A methionine in a surface loop, between a helix and a strand, lies in the middle of the site considered here. The target is a bacterial RNA-binding protein, and the binder is a nanobody (VHH). All structures and binding outcomes are computed predictions, not measurements.

Target sequence: MEIKIKDEYIKLDQLLKFANLVASGGEAKEVIKQGMVLVNGEIETRRGKKIRPSDIVSFADEEIMVK

Starting nanobody: QVQLVESGGGLVQPGGSLRLSCVASGFTISSDSGAFMGWFRQAPGKEREGLSRIELGSSSTTSYSDSVKGRFTISRDNAKNTVYLQMNSLKPEDTAVYYCARRRPRRGSGLGDAYWGQGTQVTVSS

The predicted pose of the binder on its target:
Amino acid sequence: MEIKIKDEYIKLDQLLKFANLVASGGEAKEVIKQGMVLVNGEIETRRGKKIRPSDIVSFADEEIMVK
Amino acid sequence: QVQLVESGGGLVQPGGSLRLSCVASGFTISSDSGAFMGWFRQAPGKEREGLSRIELGSSSTTSYSDSVKGRFTISRDNAKNTVYLQMNSLKPEDTAVYYCARRRPRRGSGLGDAYWGQGTQVTVSS
Repeated sequence: MEIKIKDEYIKLDQLLKFANLVASGGEAKEVIKQGMVLVNGEIETRRGKKIRPSDIVSFADEEIMVK
Repeated sequence: QVQLVESGGGLVQPGGSLRLSCVASGFTISSDSGAFMGWFRQAPGKEREGLSRIELGSSSTTSYSDSVKGRFTISRDNAKNTVYLQMNSLKPEDTAVYYCARRRPRRGSGLGDAYWGQGTQVTVSS
């Protein structure tokens, strides 16, 4: 899926919530910390990771291209 | 019944190396498409963190967290139904209980289903 952002970046936990891949910020924190989320093919464990246009975020067989 | 058994932990000096093994039973890692096996660690007073994962089934794509990339290598041996973590250039901050897990990420299920090993202690003395 593609998600367009207005700002320079969106935090990773906020992106997962916005994409409806998690139900809450608490769920986002847990899946990120447990290495379930990839950013550009690598494990990202920081819930506040800044995701910028052109980044690809992967979780639960979904790919998010941020624009 | 799925079972994962870790081994290979111990005491090591900074700069040293250890190889962890995770023997799987109750499923065949070479045919478990859609899942991954990964290594995780938990230090005293900290939450468990994911370090590395390898896709199961016919793909063997690997991924690493920034904290271990370049120092740790995950691999698997399908004939032995085993996943390994080669840990090089160990630092005191790598001291933790290391866990092997089989995970199947699922949308909207939080952490999804997981099978965990018992953990193996790694201690890097300063």

Numbering runs sequentially along each chain, without an antibody scheme. Each design is made from, and compared with, the best so far, called the parent sequence.

The first design, p.Arg53Leu, replaces a CDR2 arginine that rests against target Leu38 and Ile43. The mutation is predicted to be strongly affinity-reducing. No reliable binding arrangement emerges, suggesting that arginine supplies more than a nonpolar surface.

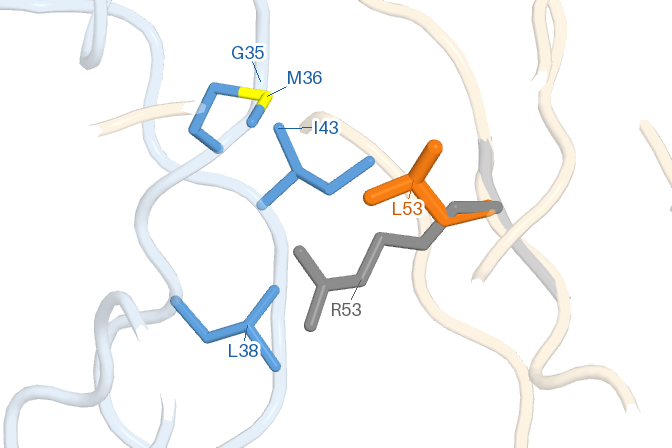
The p.Arg53Leu variant is laid onto the parent pose near target Leu38 and Ile43, with the old side chain gray, the new one orange and target residues blue. The close-ups each come from a single predicted structure, whose polar contacts are dashed; some don't hold up in repeat predictions, and the text doesn't count them.

In CDR3, p.Gly110Glu alters a glycine whose backbone hydrogen-bonds to target Glu27. It is expected to lower affinity greatly. The binder's position becomes uncertain, plausibly because target Glu27 and Glu30 repel the added carboxylate.

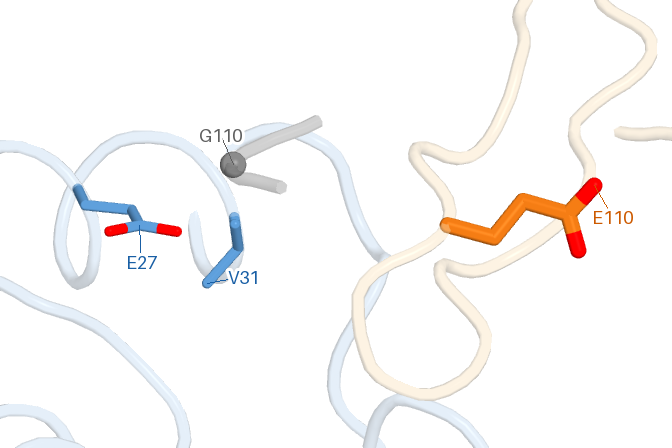
The p.Gly110Glu variant is overlaid on the parent pose beside target Glu27 and Val31.

The pair p.Phe36Pro + p.Arg103Lys changes CDR1 and CDR3 residues that both touch the target's central methionine, Met36. Predicted affinity falls sharply. No dependable complex forms in the model; losing the aromatic ring may matter, but the two effects cannot be separated.

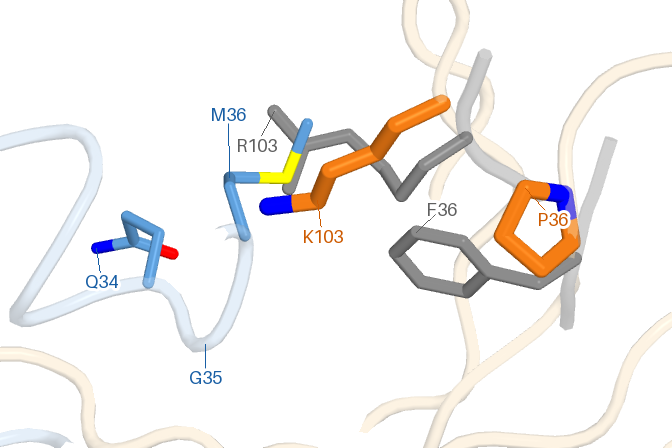
The p.Phe36Pro + p.Arg103Lys variant is superposed on the parent pose by target Gln34, Gly35 and Met36.

In p.Gly34Ser + p.Gly108Arg, the first glycine has no stable target contact, while the second shares a backbone hydrogen bond with target Leu21. The prediction reads as a gain for binding, and both mutations are carried forward. Arg108 keeps that bond, lies along the target from Asn20 to Ala23, and hydrogen-bonds to Asn20 and the Val22 backbone there. The backbone of binder Ser109 also gains a bond to target Glu27. Binder Ser34 makes no lasting contact, so the arginine is the likelier contributor, though it is not tested alone.

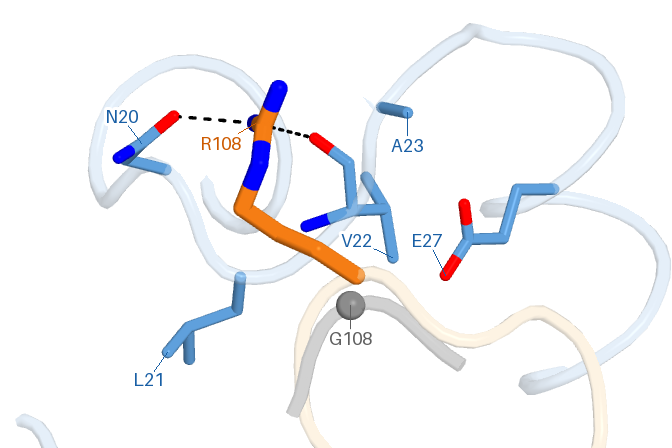
The p.Gly108Arg mutation is shown with target Asn20 through Ala23 and Glu27.

Next, p.Arg53Asn + p.Gly110Lys alters the glycine bonded to target Glu27 and the arginine on target Leu38 and Ile43, which now also hydrogen-bonds to the target Met36 backbone. The variant is predicted to perform far worse than the parent sequence. It cannot be placed with confidence. Asparagine may be too short to replace arginine, leaving the lysine's effect unknown.

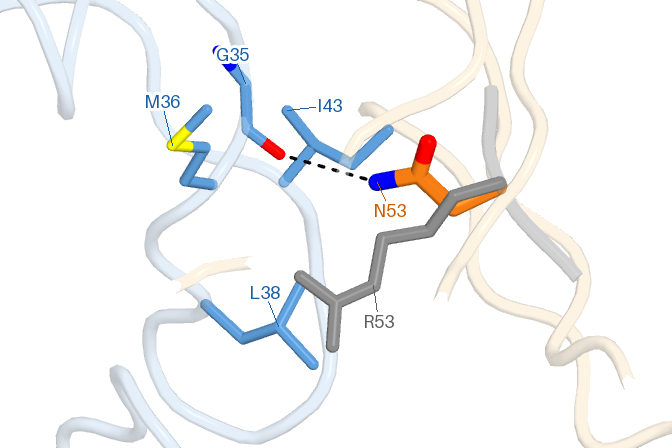
The p.Arg53Asn mutation appears with target Met36, Leu38 and Ile43.

The mutation p.Ile29Leu exchanges a CDR1 residue that makes no consistent target contact. With it, the modelled complex seems more tightly bound, and this becomes the parent sequence. Leu29 has no regular partner on the target either, so contacts do not explain the gain.

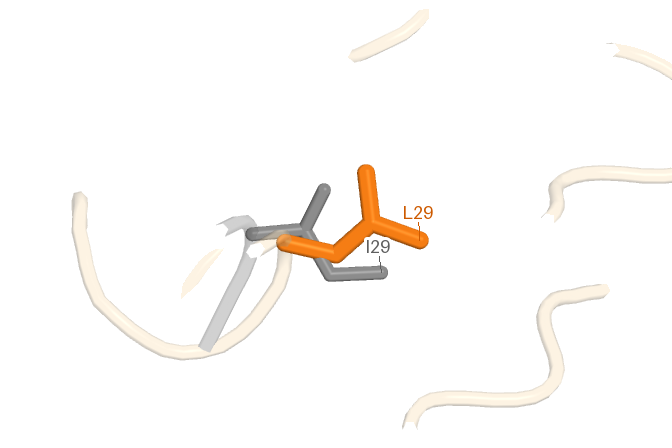
The p.Ile29Leu mutation is shown with no target residue near enough to draw.

With p.Arg53Tyr, a ring replaces the arginine that covers target Leu38 and Ile43 and here bonds to the backbones of target Gly35 and Met36. The computed effect is strongly affinity-reducing. As with leucine and asparagine, no convincing pose results, suggesting that the position needs both a flexible stem for packing and a guanidinium tip for backbone carbonyls.

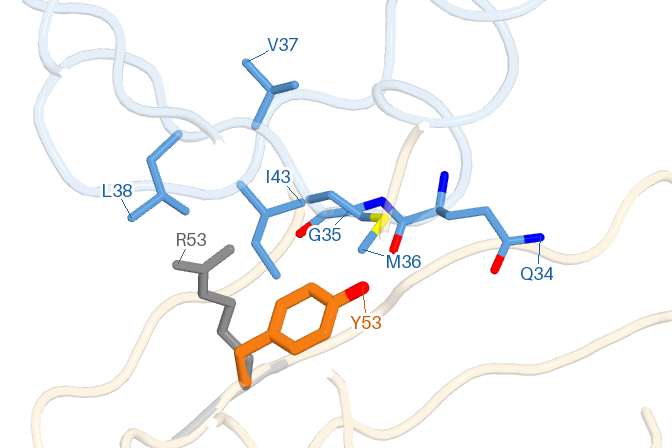
The p.Arg53Tyr variant is laid onto the parent pose near target Gly35, Met36, Leu38 and Ile43.

The design p.Ser60Gly + p.Gly110Arg changes a CDR2 serine without stable target contacts and the glycine bonded to target Glu27. It is expected to raise affinity, and both mutations are kept. Arg110 retains the backbone bond, lies against target Glu27 and Glu30, and forms a salt bridge with the latter. Binder Gly60 gains no steady partner, and binder Leu111 loses its packing on target Glu30, Val31 and Gln34. Charge complementarity is a likely explanation and fits the glutamate result, although Gly60 may contribute.

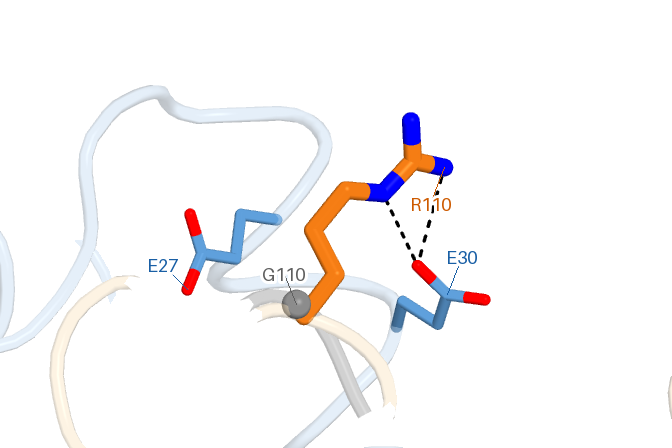
The p.Gly110Arg mutation is drawn beside target Glu27 and Glu30.

In p.Pro105Ser + p.Ser109Lys, the original proline touches target Met36, Phe59 and Ala60, and the original serine's backbone bonds to target Glu27. Predicted affinity drops steeply. Ser105 hydrogen-bonds to target Asp61 instead, Lys109 has no stable contact, and binder Arg108 loses its bonds to target Asn20 and Leu21. Some packing is gained elsewhere, but CDR3 appears less well seated.

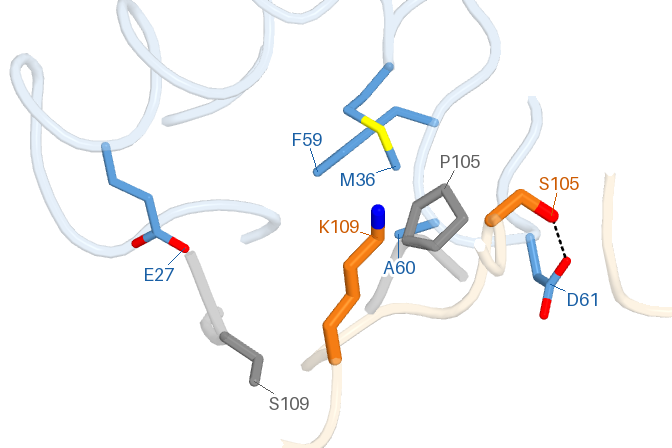
The p.Pro105Ser + p.Ser109Lys mutations appear with target Glu27, Met36 and Phe59 through Asp61.

The CDR1 pair p.Ser34Gly + p.Phe36Ser replaces residues that only graze target Asp61 and Gly35, respectively. This amounts to a large predicted loss for binding. The complex has no well-defined arrangement. Such slight contacts hardly explain this; the phenylalanine may also support the binder's own loops.

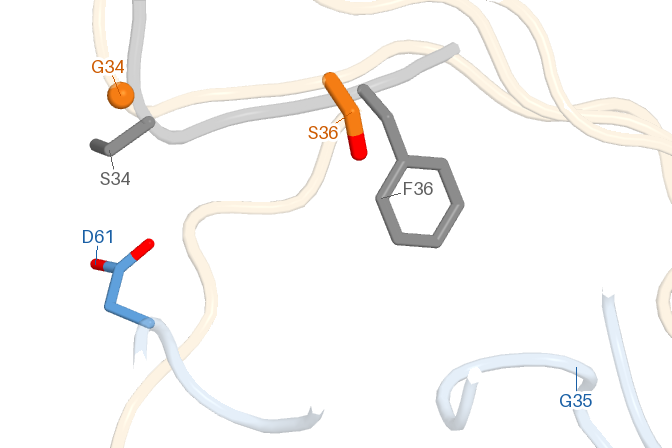
The p.Ser34Gly + p.Phe36Ser mutations are shown with target Gly35 and Asp61.

The mutation p.Arg103Met removes a CDR3 arginine that now hydrogen-bonds to target Gln34. The variant is predicted to outperform the parent sequence and replaces it. Met103 settles against target Met36, as do binder Phe36 and Phe40. The backbone of binder Arg48 gains a bond to target Gln34, while binder Arg53 loses its bond to target Gly35. A nonpolar cluster around the target methionine probably outweighs the lost bonds.

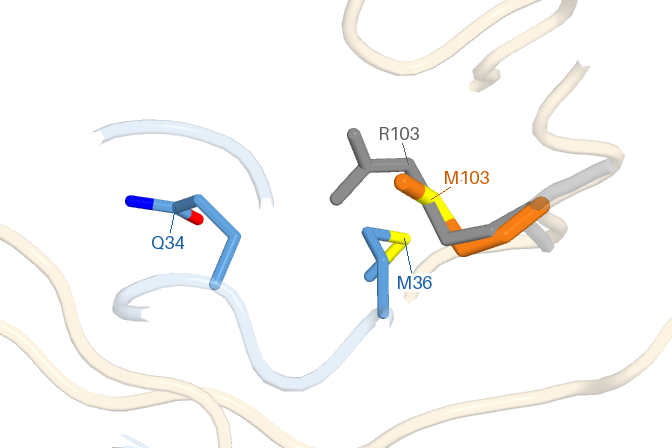
The p.Arg103Met mutation is drawn with target Gln34 and Met36.

The design p.Phe36Ile changes the CDR1 ring that lies on target Met36. With it, the modelled complex seems much more loosely bound. Binder Ile36 holds no steady contact, and binder Leu111 loses packing it had regained on target Glu30 and Val31. Hydrophobicity alone seems insufficient without the ring's reach and shape.

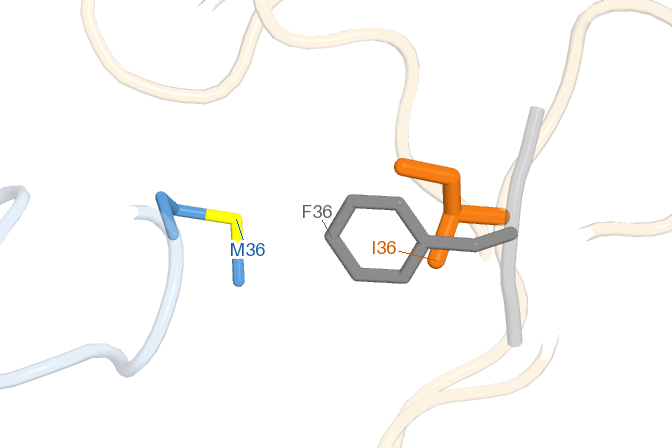
The binder's p.Phe36Ile mutation appears beside target Met36.

In p.Pro105Tyr + p.Arg106Gly, the proline being replaced contacts target Met36, and the arginine just brushes target Phe59 and Ala60. The pair is predicted to be strongly affinity-reducing. No trustworthy pose remains; extra bulk, a more flexible loop, or both could be responsible.

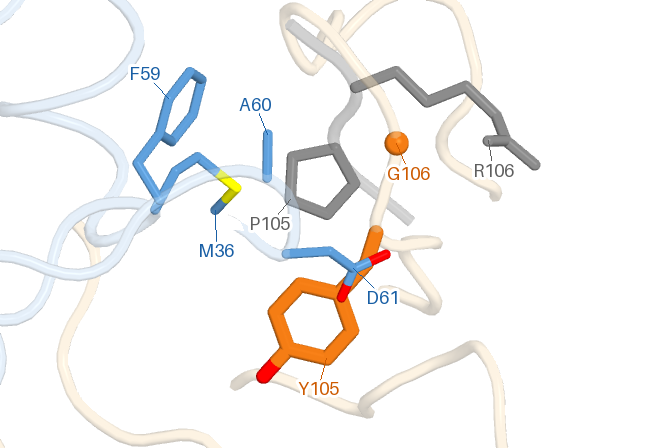
The p.Pro105Tyr + p.Arg106Gly variant is overlaid on the parent pose near target Met36 and Phe59 through Asp61.

The mutation p.Arg107Met replaces an arginine that bonds to the target Asn20 backbone, rests on target Leu21 and forms a salt bridge with target Glu62. It is expected to lower affinity substantially. The binder is no longer placed reliably, probably because methionine can mimic the arginine's stem but neither polar interaction.

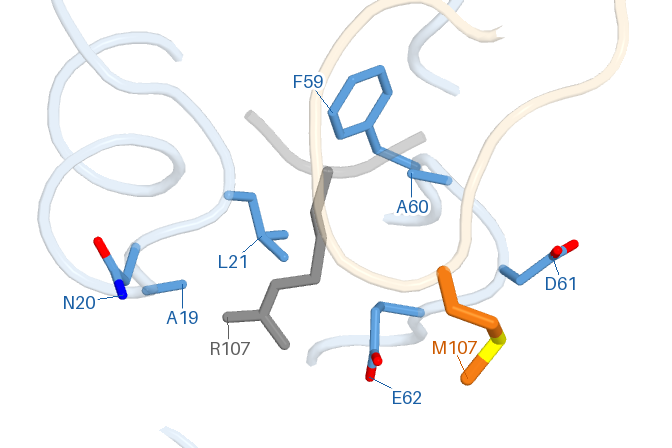
The p.Arg107Met variant is superposed on the parent pose by target Asn20, Leu21 and Glu62.

Taken alone, p.Pro105Ser exchanges the proline on target Met36 for a small polar residue. Computed affinity goes far down. No clear binding mode emerges, so the earlier loss with this serine need not have depended on its lysine partner.

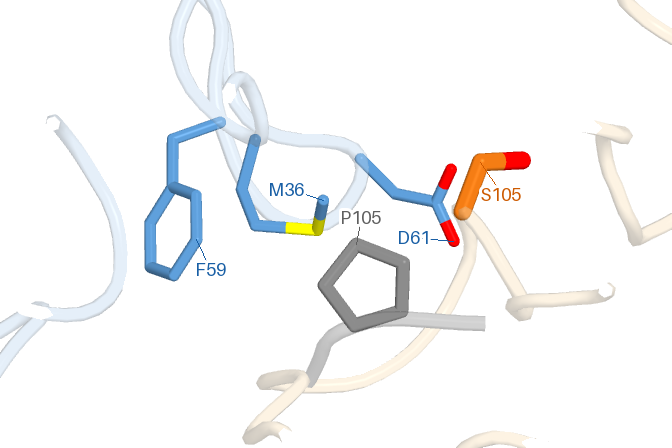
The p.Pro105Ser variant is laid onto the parent pose near target Met36, Phe59 and Asp61.

The design p.Pro105Val + p.Arg110His changes the same proline and the arginine engaging target Glu27 and Glu30. The prediction is a heavy loss for binding. Val105 touches target Met36, Phe59 and Ala60, but His110 merely leans on target Glu27, and binder Leu111 leaves target Val31. Histidine is shorter and mostly uncharged, so the missing salt bridge may account for part of the loss.

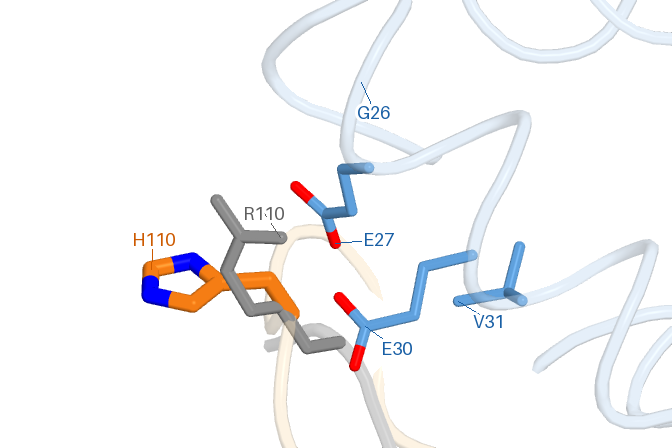
The p.Arg110His mutation is shown with target Glu27, Glu30 and Val31.

With p.Pro105Leu, a larger aliphatic residue takes the proline's place against target Met36. The variant is predicted to perform far worse than the parent sequence. Leu105 contacts target Met36, Phe59 and Ala60, yet binder Phe40 loses its packing on target Gln34, and binder Gly50 and Arg107 lose bonds to the backbones of target Lys33 and Asn20, respectively. Since even nonpolar replacements fare poorly, proline's constraint on the loop backbone is probably what counts.

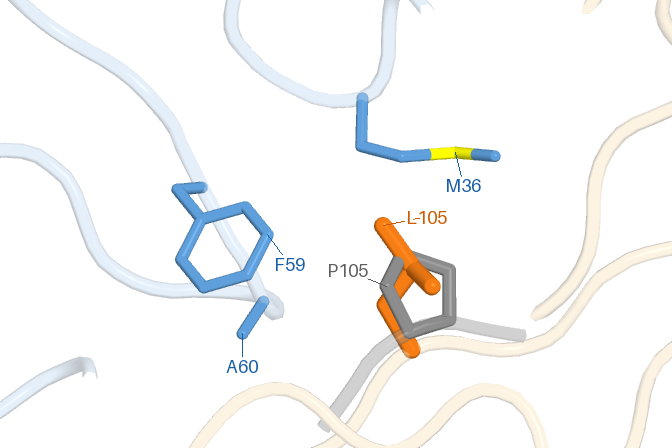
The p.Pro105Leu mutation is drawn with target Met36, Phe59 and Ala60.

The best design overall is p.Ile29Leu + p.Gly34Ser + p.Ser60Gly + p.Arg103Met + p.Gly108Arg + p.Gly110Arg. It has a confidently modelled interface and is predicted to bind far better than the starting nanobody.

Final nanobody: QVQLVESGGGLVQPGGSLRLSCVASGFTLSSDSSAFMGWFRQAPGKEREGLSRIELGSSGTTSYSDSVKGRFTISRDNAKNTVYLQMNSLKPEDTAVYYCARMRPRRRSRLGDAYWGQGTQVTVSS

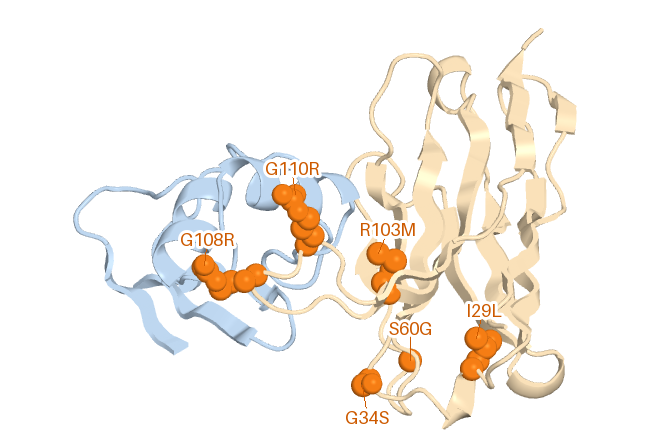
The final complex has the target in pale blue and the binder in pale orange, with side chains that differ from the start as orange spheres.

Against this target, the predictions favor a nonpolar center flanked by arginines. Binder Phe36, Phe40, Met103, Pro105 and Leu111 surround target Met36, with an aromatic ring preferred at binder position 36 and proline at 105. Among the binder's arginines, Arg53 covers target Leu38 and Ile43, Arg107 pairs with target Glu62, Arg108 follows the target loop from Asn20 to Ala23, and Arg110 meets target Glu27 and Glu30. Framework residues 47 to 50, 63 to 66 and 69 add contacts whose preferences remain untested. The changes to avoid are an acid at binder position 110, replacement of Arg53 or Arg107, and loss of Phe36 or Pro105, even to another hydrophobic residue.